# Side-chain swaps in a minibinder against a Chloroflexota lipoyl-binding domain-containing protein

Target sequence: MASRYRLELDGELHNIVLNDTDHGFNVILDEMDLGNYDITVEGIPGLFSMLLDQHPTQVYVQRDGRKYNVTVGDRTFSIQESLGNQRSRSNVGSRQDPIGILSAPLAGVIVEIKFAEGDSFTEGQAILIIEAMKMQNEVQAPISGKITAVHFKPGDRVESGDVLIEYDEVGN

Starting binder, 64 residues: SRYSIDIEELKEEGGPGEDMAEVFVAALEAIAEIMEEEGYSEEEIKKNILINAAFFLEYARRQQ

Folding the sequences together gives this model.
């Protein structure tokens, strides 16, 4: 069975084809057959089986506030959450929306909307809840503001990137 | 930043979601640091990043 993925790395688009084999995957990168990799697509939350070159390696990631503590073998790394890097995808989602827009960070069903048009909210307040993957996800206010439009209602299905709320920023 | 991978593919319908994508990117950064310290070329490191990203998407797809 073949799976195809399109990924952008350093501004360049790459195509990867994964073909199941008896012992893992055959990988084709940009039409170049890279051979077989002996890795299984299994894991538990926070624990990844990843390749270090051609070697399957266990990688454990634990979020610690605004950092990630990453353990690879006997080594531990502290990786700062996306503050100092120019990553377009790190700037996507509710925290990276243009001021005045609150978008859905993931696809799901709206369970609850806690505010209405004309209501004011403060930074960090939960504005609505989306159920996805059997989990309830709070969508929190990135800054203080006053709602000017609500585009969905409880029970509606949304897609990642759908504009949920428009608001005016409330200054100091 | 050494390597910038766009995780928009990870947010598509059926993908792992933004929080898991950020966890995975942190893991990729650690692996890349190890490979650089061990003397792998940029080409080898980029290839490794792309392969791991594809495996992560495949993992997420199989969990759906």
């Amino acid at each position: 069975m073949a799976s195809r993925y399109r990924l952008e790395l350093d501004g360049e688009l790459h195509n990867i084809v994964l073909n199941d084999t008896d012992h893992g995957f055959n990988v084709i990168l940009d039409e170049m057959d890279l051979g077989n990799y002996d890795i299984t697509v299994e894991g538990i939350p926070g624990l990844f089986s990843m390749l270090l070159d051609q070697h399957p390696t266990q990688v454990y990631v634990q979020r610690d506030g605004r950092k990630y503590n990453v353990t690879v073998g006997d080594r531990t790394f502290s990786i700062q959450e996306s503050l100092g890097n120019q990553r377009s995808r790190s700037n996507v989602g509710s925290r990276q929306d243009p001021i005045g827009i609150l978008s859905a960070p993931l696809a799901g069903v709206i369970v609850e909307i806690k505010f209405a048009e004309g209501d004011s909210f403060t930074e960090g307040q939960a504005i609505l809840i989306i159920e996805a993957m059997k989990m309830q996800n709070e969508v929190q206010a990135p800054i203080s503001g006053k709602i000017t439009a609500v585009h969905f209602k409880p029970g509606d299905r949304v897609e990642s990137g759908d504009v949920l709320i428009e608001y005016d920023e409330v200054g100091n | 930043s050494r390597y910038s991978i766009d995780i928009e593919e990870l947010k598509e319908e059926g993908g792992p979601g933004e929080d898991m994508a950020e966890v995975f990117v942190a893991a990729l950064e650690a692996i890349a640091e190890i490979m650089e310290e061990e003397g792998y070329s940029e080409e080898e490191i980029k290839k490794n990043i792309l392969i791991n990203a594809a495996f992560f998407l495949e993992y997420a797809r199989r969990q759906q």

## The site

The site on the target, a lipoyl-binding domain-containing protein from a Chloroflexota bacterium, consisted mainly of hydrophobic strand residues. Binder helix 2 covered a surface including target Phe48, Met50, Leu52 and Phe77, while helix 3 lay along target Leu7, Ile16, Leu18, Phe25 and Leu51. The binder's N-terminal loop formed backbone hydrogen bonds with target Glu8 and Asp10.

All structures and binding outcomes described here were computed, not measured. Each round was compared with the parent, the best design up to that point, and its swaps were discarded unless stated otherwise. Residues belong to the binder unless assigned to the target.

## Helices 2 and 3 against the target's strands

In round 1, the binder bearing Glu13Gln/Phe55Leu was predicted to outperform the starting design and became the parent. Phe55, in helix 3, had rested among target Leu18, Phe25, Tyr37, Ile39 and Leu51. The smaller leucine kept target Phe25, Ile39 and Leu51 as the pose shifted, and may have fitted this hollow more comfortably. Gln13, in helix 1, grazed target Tyr5, where the glutamate had lacked a steady partner. The two contributions could not be separated.

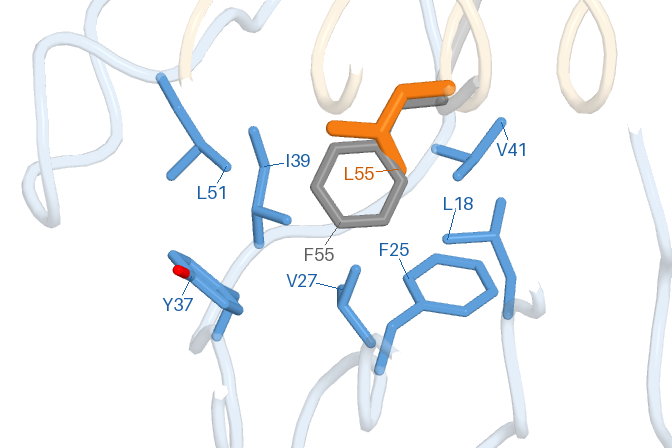
Phe55Leu among target Leu18, Phe25, Tyr37, Ile39 and Leu51, with the old side chain in gray, the new one in orange and target residues in blue. Dashes in these pictures mark polar contacts in a single prediction; only those that persist from model to model count as bonds in the text.

In round 2, Glu38Lys/Leu50Phe likely made the binder looser than the parent, according to the prediction. Phe50, in helix 3, met the same target residues as leucine (Leu7, Leu9, His14, Ile16 and Leu29), so its extra bulk brought no new partner. Lys38 lost a faint contact with target Leu52, and Met35 and Lys47 also lost contacts, possibly because the ring displaced the binder.

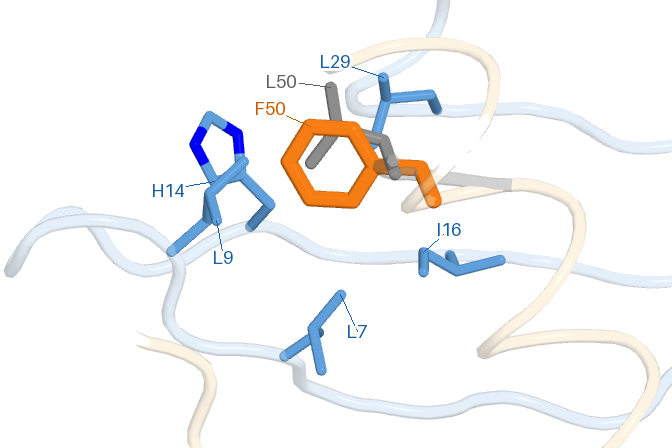
Leu50Phe with target Leu7, Leu9, His14, Ile16 and Leu29.

The bottom line on Glu22Val/Arg61Ile, in round 3, was poorer predicted binding. Val22, in helix 2, stayed against target Tyr68, and Ile61 settled on target Tyr5, which the arginine had only brushed. Despite gains elsewhere, Leu57 left target Leu7 and Tyr59 lost its hydrogen bond to the backbone of target Gly43. The local contacts did not explain the decline.

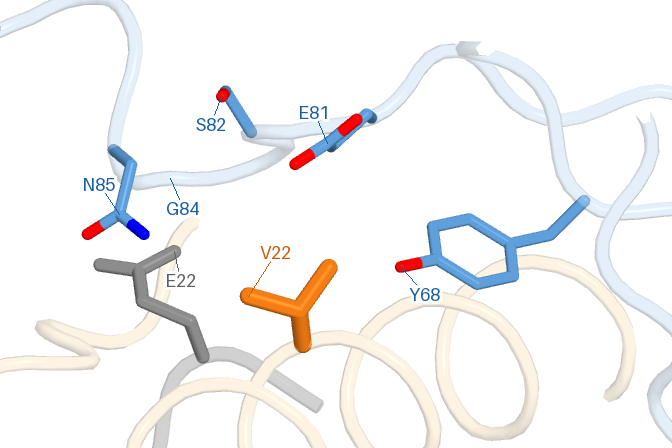
Glu22Val with target Tyr68, Glu81 and Ser82.

In round 4, the binder bearing Ala30Asn/Ile31Tyr was predicted to underperform the parent. These helix 2 positions faced a nonpolar surface. Asn30 kept target Phe77 but lost Val70, while Tyr31 kept target Leu52 but lost Val59 and Val72. The pose shifted, suggesting that larger, more polar side chains could not lie as close to the strands.

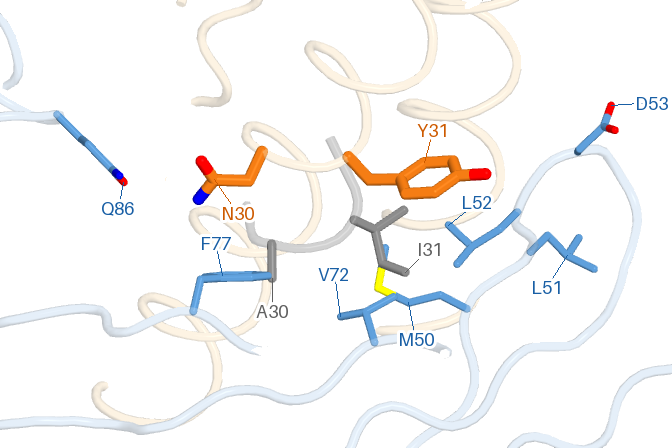
Ala30Asn/Ile31Tyr with target Met50, Leu52, Val72 and Phe77.

## Helix 3 and its neighbours

In round 5, Ile7Lys/Tyr59Met was predicted to make the binder tighter, and both swaps were carried forward. Lys7, at a previously unengaged loop position, formed a hydrogen bond with target Ser82. Met59 gave up the tyrosine's bond to the backbone of target Gly43, but kept target Val41 and Glu42 and reached Phe48. Either the new polar contact or methionine's flexible, nonpolar chain could have helped.

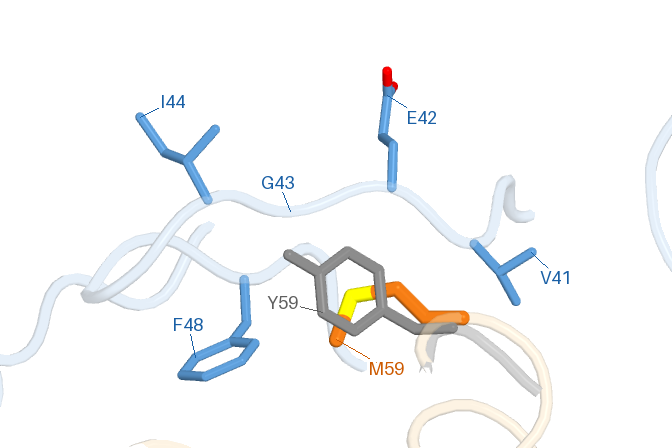
Tyr59Met with target Val41, Glu42, Gly43 and Phe48.

For Glu22His/Asn52His, in round 6, the bottom line was weaker predicted binding. His22 replaced a like-charge approach to target Glu81 with a hydrogen bond. His52 preserved the asparagine's contacts with target Met50 and Leu51, including the bond to the latter's backbone. These changes looked harmless, but Ser4 lost its backbone hydrogen bonds to target Asp10, which may have mattered more.

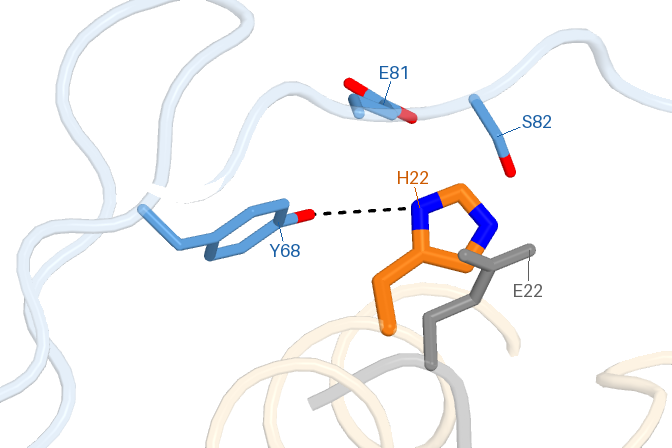
Glu22His with target Tyr68, Glu81 and Ser82.

In round 7, the binder bearing Asn52Glu/Ala54Leu was predicted to fall far below the parent. Glu52 retained the asparagine's contacts but placed a charge against nonpolar target Met50 and Leu51. Ala54 had sat against target Ile16 and Leu18, and leucine additionally reached target Tyr5 and Val27, possibly overfilling the space. Ser4 again parted from target Asp10.

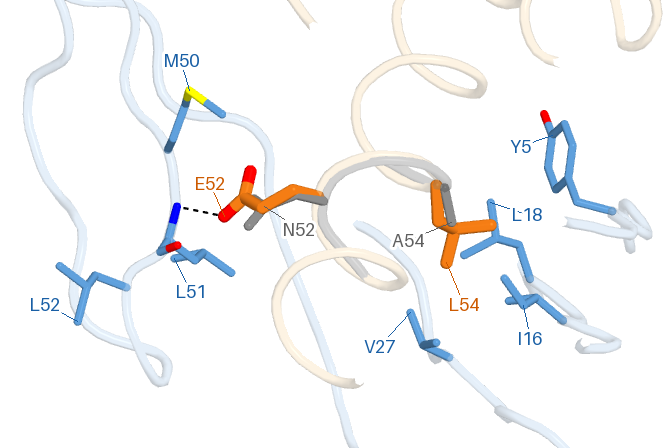
Asn52Glu/Ala54Leu with target Ile16, Leu18, Met50 and Leu51, the old binder being laid onto the new pose.

In round 8, Glu29Arg/Ala54Leu was expected to make the binder much looser than the parent. Arg29, in helix 2, lay on target Ile79 as the glutamate had. Leu54 made the same added contacts as before, and Lys46 lost its salt bridge to target Asp10. Two large declines sharing Ala54Leu suggested that the extra bulk wedged helix 3 outward, although this swap was never tested alone.

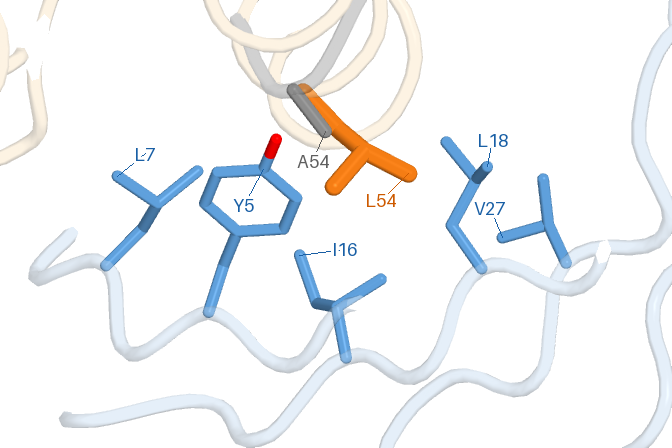
Ala54Leu with target Tyr5, Ile16, Leu18 and Val27.

## The rim and the hydrophobic core

The bottom line on Arg2Asn/Glu9His, in round 9, was essentially unaffected predicted binding. Position 2 only skimmed target Asp10 with either side chain. His9, in helix 1, removed a like-charge pairing with target Glu8 and bonded to the backbone of target Arg6. Such rim contacts may have been too exposed to water to add much.

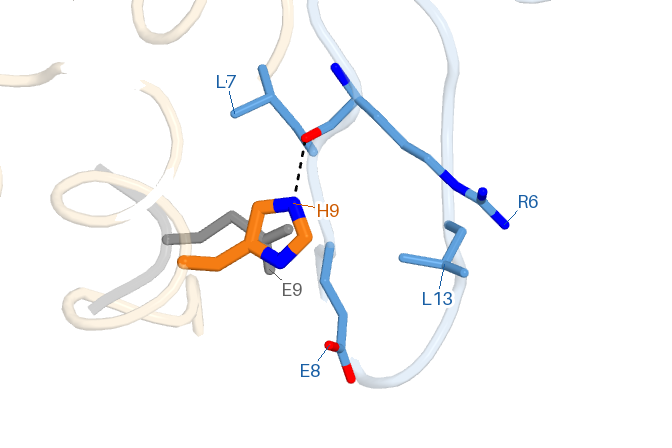
Glu9His with target Arg6, Leu7, Glu8 and Leu13.

In round 10, the binder bearing Tyr40Gln/Arg62Asn was predicted to do worse than the parent. Gln40, in the loop between helices 2 and 3, kept the hydrogen bond to target Asp53 but not the ring's close contact. Arg62 had formed a salt bridge with target Asp20 while lying across target Phe25 and Val41. The short, neutral asparagine hardly reached that valine, a plausible source of the decline.

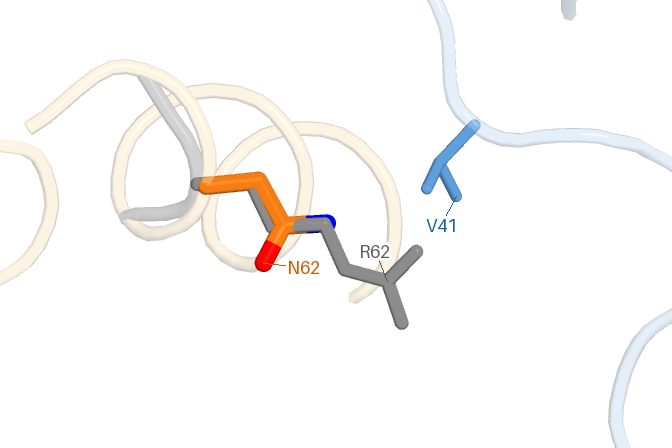
Arg62Asn with target Val41, the old binder being laid onto the new pose.

In round 11, Glu9Met/Glu37Asp likely left the binder neither tighter nor looser in the model. Met9 traded the like-charge pairing for contact with target Arg6, Leu7, Glu8 and Leu13. Asp37, in helix 2, preserved the salt bridge to target Arg75, suggesting that either acid could serve there.

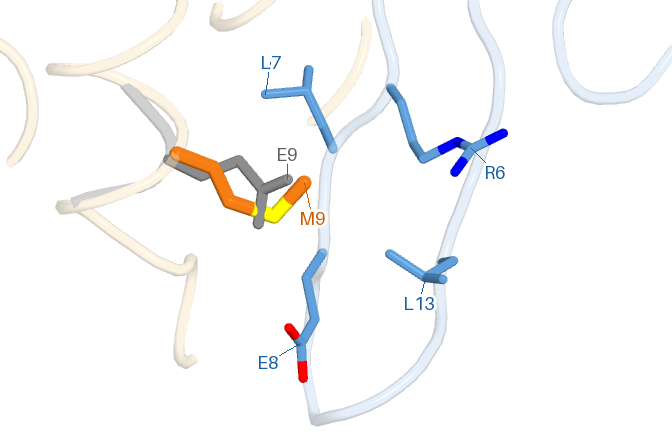
Glu9Met with target Arg6, Leu7, Glu8 and Leu13.

For Glu33Met/Ile51Phe, in round 12, the bottom line was poorer predicted binding. Met33 remained on target Phe77. Ile51, in helix 3, had nestled against target Val27, Leu34 and Tyr37, whereas phenylalanine lost target Leu34 and extended to target Leu18 and Leu51. Ser4 lost its bonds to target Asp10, so the ring may have disturbed how the binder sat.

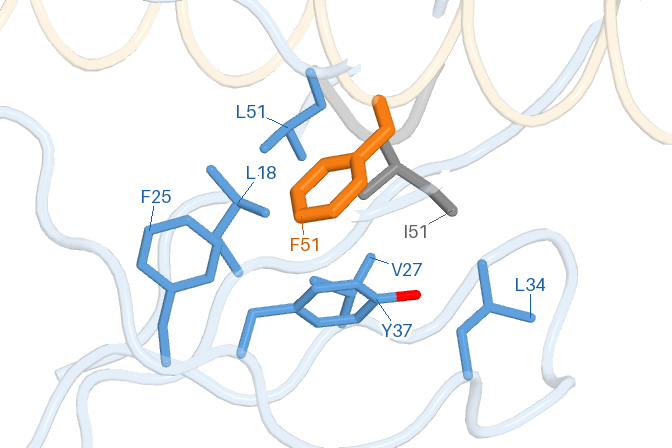
Ile51Phe with target Leu18, Val27, Leu34, Tyr37 and Leu51.

In round 13, the binder bearing Leu50Ala/Leu55Val was predicted to underperform the parent by a wide margin. Ala50 kept only target Ile16, losing Leu9, His14 and Leu29. Leu55 had by then also engaged target Leu18 and Val41, but valine reached only target Phe25 and Ile39. Shortening both side chains probably left the core underfilled.

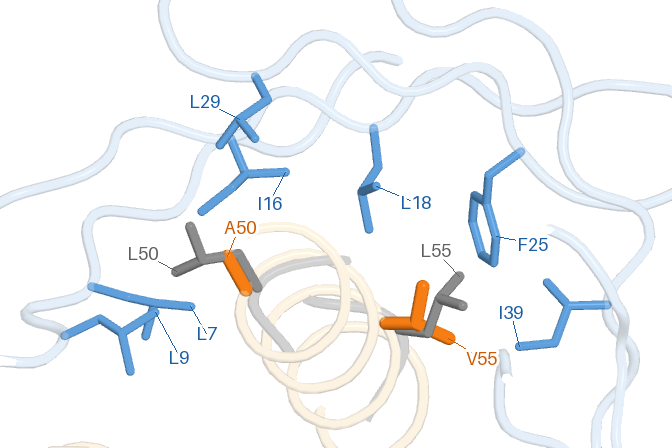
Leu50Ala/Leu55Val with target Leu9, Ile16, Leu18, Phe25, Leu29 and Ile39.

In round 14, Ile5His/Met35Trp was expected to loosen binding relative to the parent. His5 lost the isoleucine's light touch on target Glu8 and Leu9. Trp35, in helix 2, kept target Leu52 but exchanged target Asp53 for Leu51. The pose shifted, perhaps to accommodate the large ring, and Ser4 lost its bonds to target Asp10 while helix 2 gained other contacts.

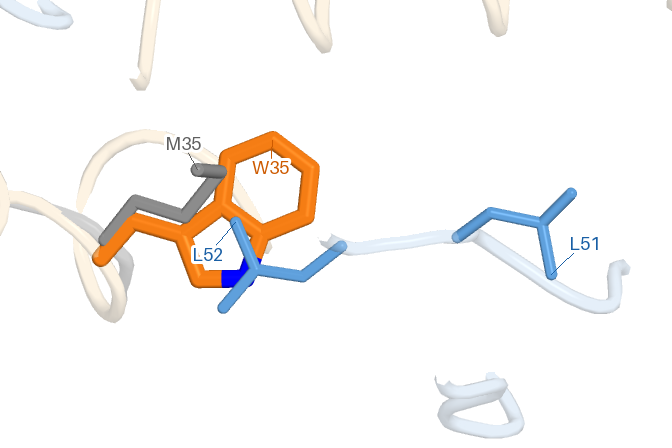
Met35Trp with target Leu51 and Leu52, the old binder being laid onto the new pose.

## The flanks and inner faces of the helices

The bottom line on Glu9Tyr/Tyr40His, in round 15, was little change in predicted binding. Tyr9 rested on target Leu7, making it another replacement for Glu9 without evident benefit. His40 stayed against target Asp53 without the tyrosine's hydrogen bond, which therefore appeared dispensable.

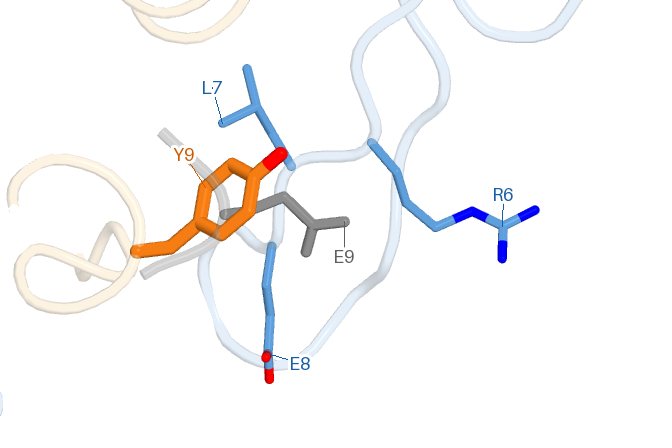
Glu9Tyr with target Arg6, Leu7 and Glu8.

In round 16, the binder bearing Glu38Phe/Ala53Met was predicted to perform like the parent. Phe38, in helix 2, met target Asn137 outside the main site in place of a faint contact with target Leu52. Met53, in helix 3, leaned on target Leu7, which alanine had scarcely reached. Both positions seemed to have room for bulk without profiting from it.

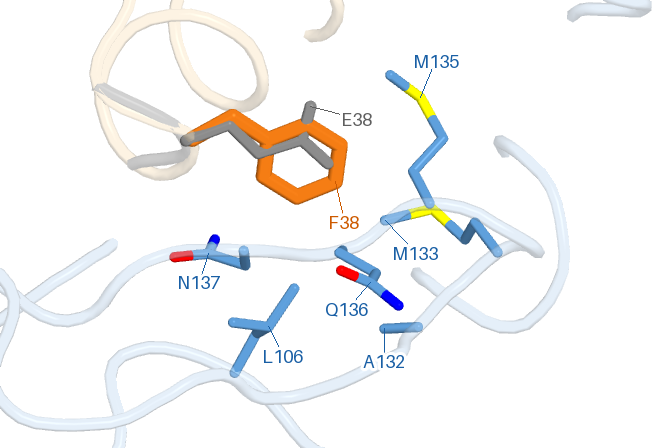
Glu38Phe with target Met133, Met135, Gln136 and Asn137, the old binder being laid onto the new pose.

In round 17, Glu38Ala/Leu55Tyr was predicted to make the binder far looser. Ala38 gave up only a marginal contact. Tyr55 formed hydrogen bonds to the backbone of target Thr40 and Val41 but lost target Leu18 and Leu51. Together with the phenylalanine and valine variants, this suggested that the hollow best suited a nonpolar side chain of leucine's size and shape.

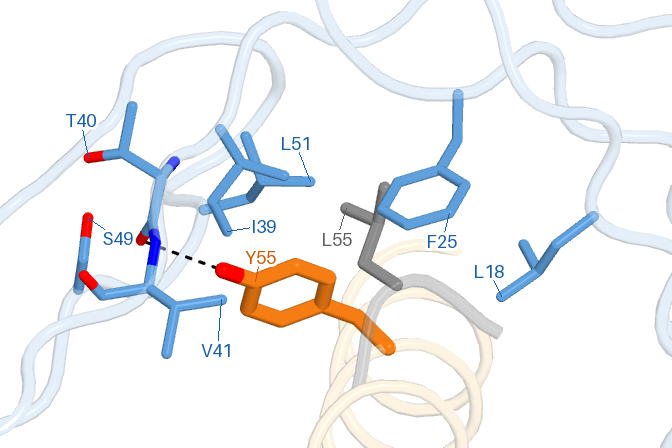
Leu55Tyr with target Leu18, Phe25, Ile39, Thr40, Val41 and Leu51.

For Arg2Asn/Val23Glu, in round 18, the bottom line was improved predicted binding, and this variant became the parent. Glu23, in helix 2, kept the valine's contacts with target Phe48, Val61 and Tyr68 and added a hydrogen bond to the backbone of target Gly46. Nearby, Met20 gained target Gly43 and Ile44. Asn2 still only skimmed target Asp10 and had belonged to a neutral pair in round 9, making position 23 the likelier contributor.

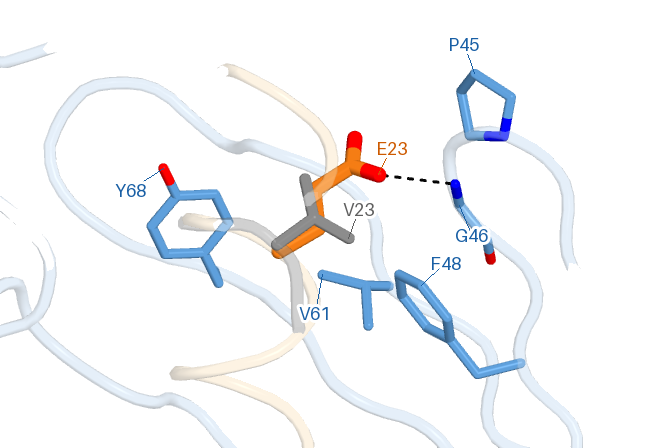
Val23Glu with target Gly46, Phe48, Val61 and Tyr68, the old binder being laid onto the new pose.

In round 19, the binder bearing Ser4Asn/Glu23Leu was predicted to match the parent. Asn4 preserved the backbone bonds to target Asp10. Leu23 lost the bond to target Gly46 but touched target Pro45 and kept the glutamate's other partners. Reaching this target loop, which valine had not done, may thus have mattered more than charge.

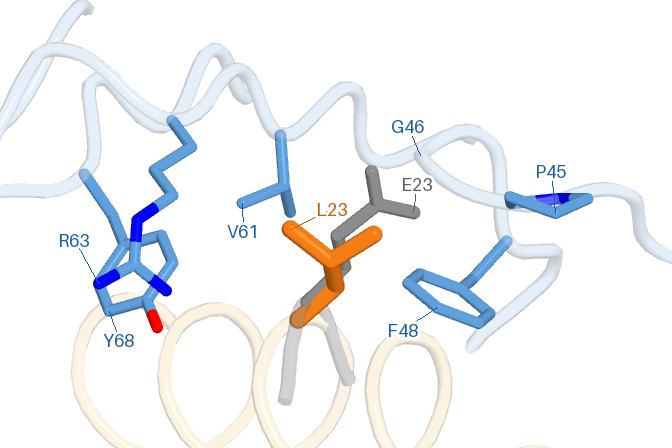
Glu23Leu with target Pro45, Gly46, Phe48, Val61 and Tyr68.

## What the target wants from a binder

The best design came from round 18 and carried Arg2Asn/Ile7Lys/Glu13Gln/Val23Glu/Phe55Leu/Tyr59Met. It was predicted to bind far better than the starting design, with a confidently modelled interface.

Final binder: SNYSIDKEELKEQGGPGEDMAEEFVAALEAIAEIMEEEGYSEEEIKKNILINAALFLEMARRQQ

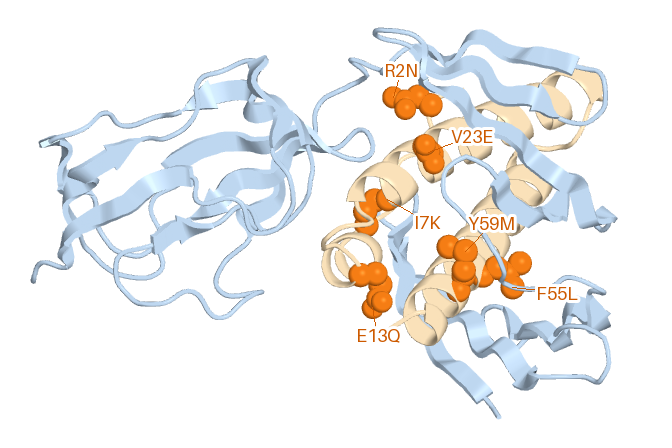
The final complex, with the target in pale blue, the binder in pale orange and side chains that differ from the start as orange spheres.

The predictions favored two helices fitted closely to the target's hydrophobic strands, although paired swaps leave each positional preference an inference. On helix 3, they favored aliphatic Leu50, Ile51 and Leu55, a small Ala54 against target Ile16 and Leu18, Asn52 at the backbone of target Leu51, and flexible Met59 near target Val41. On helix 2, they favored nonpolar Ala30, Ile31 and Met35, with a residue at position 23 long enough to reach target Pro45 or Gly46.

Around this core, the favored designs kept Arg62 paired with target Asp20, Lys46 with target Asp10, an acid at position 37 with target Arg75, and the backbone of position 4 bonded to target Asp10. Positions 2, 9, 38 and 53 appeared comparatively tolerant. The predictions disfavored variants with aromatic rings at positions 31, 35, 50, 51 or 55, leucine at position 54, or shortened side chains at positions 50 and 55 together. Added contacts and hydrogen bonds did not reliably improve predicted binding, and appeared to count for less than the fit of the core.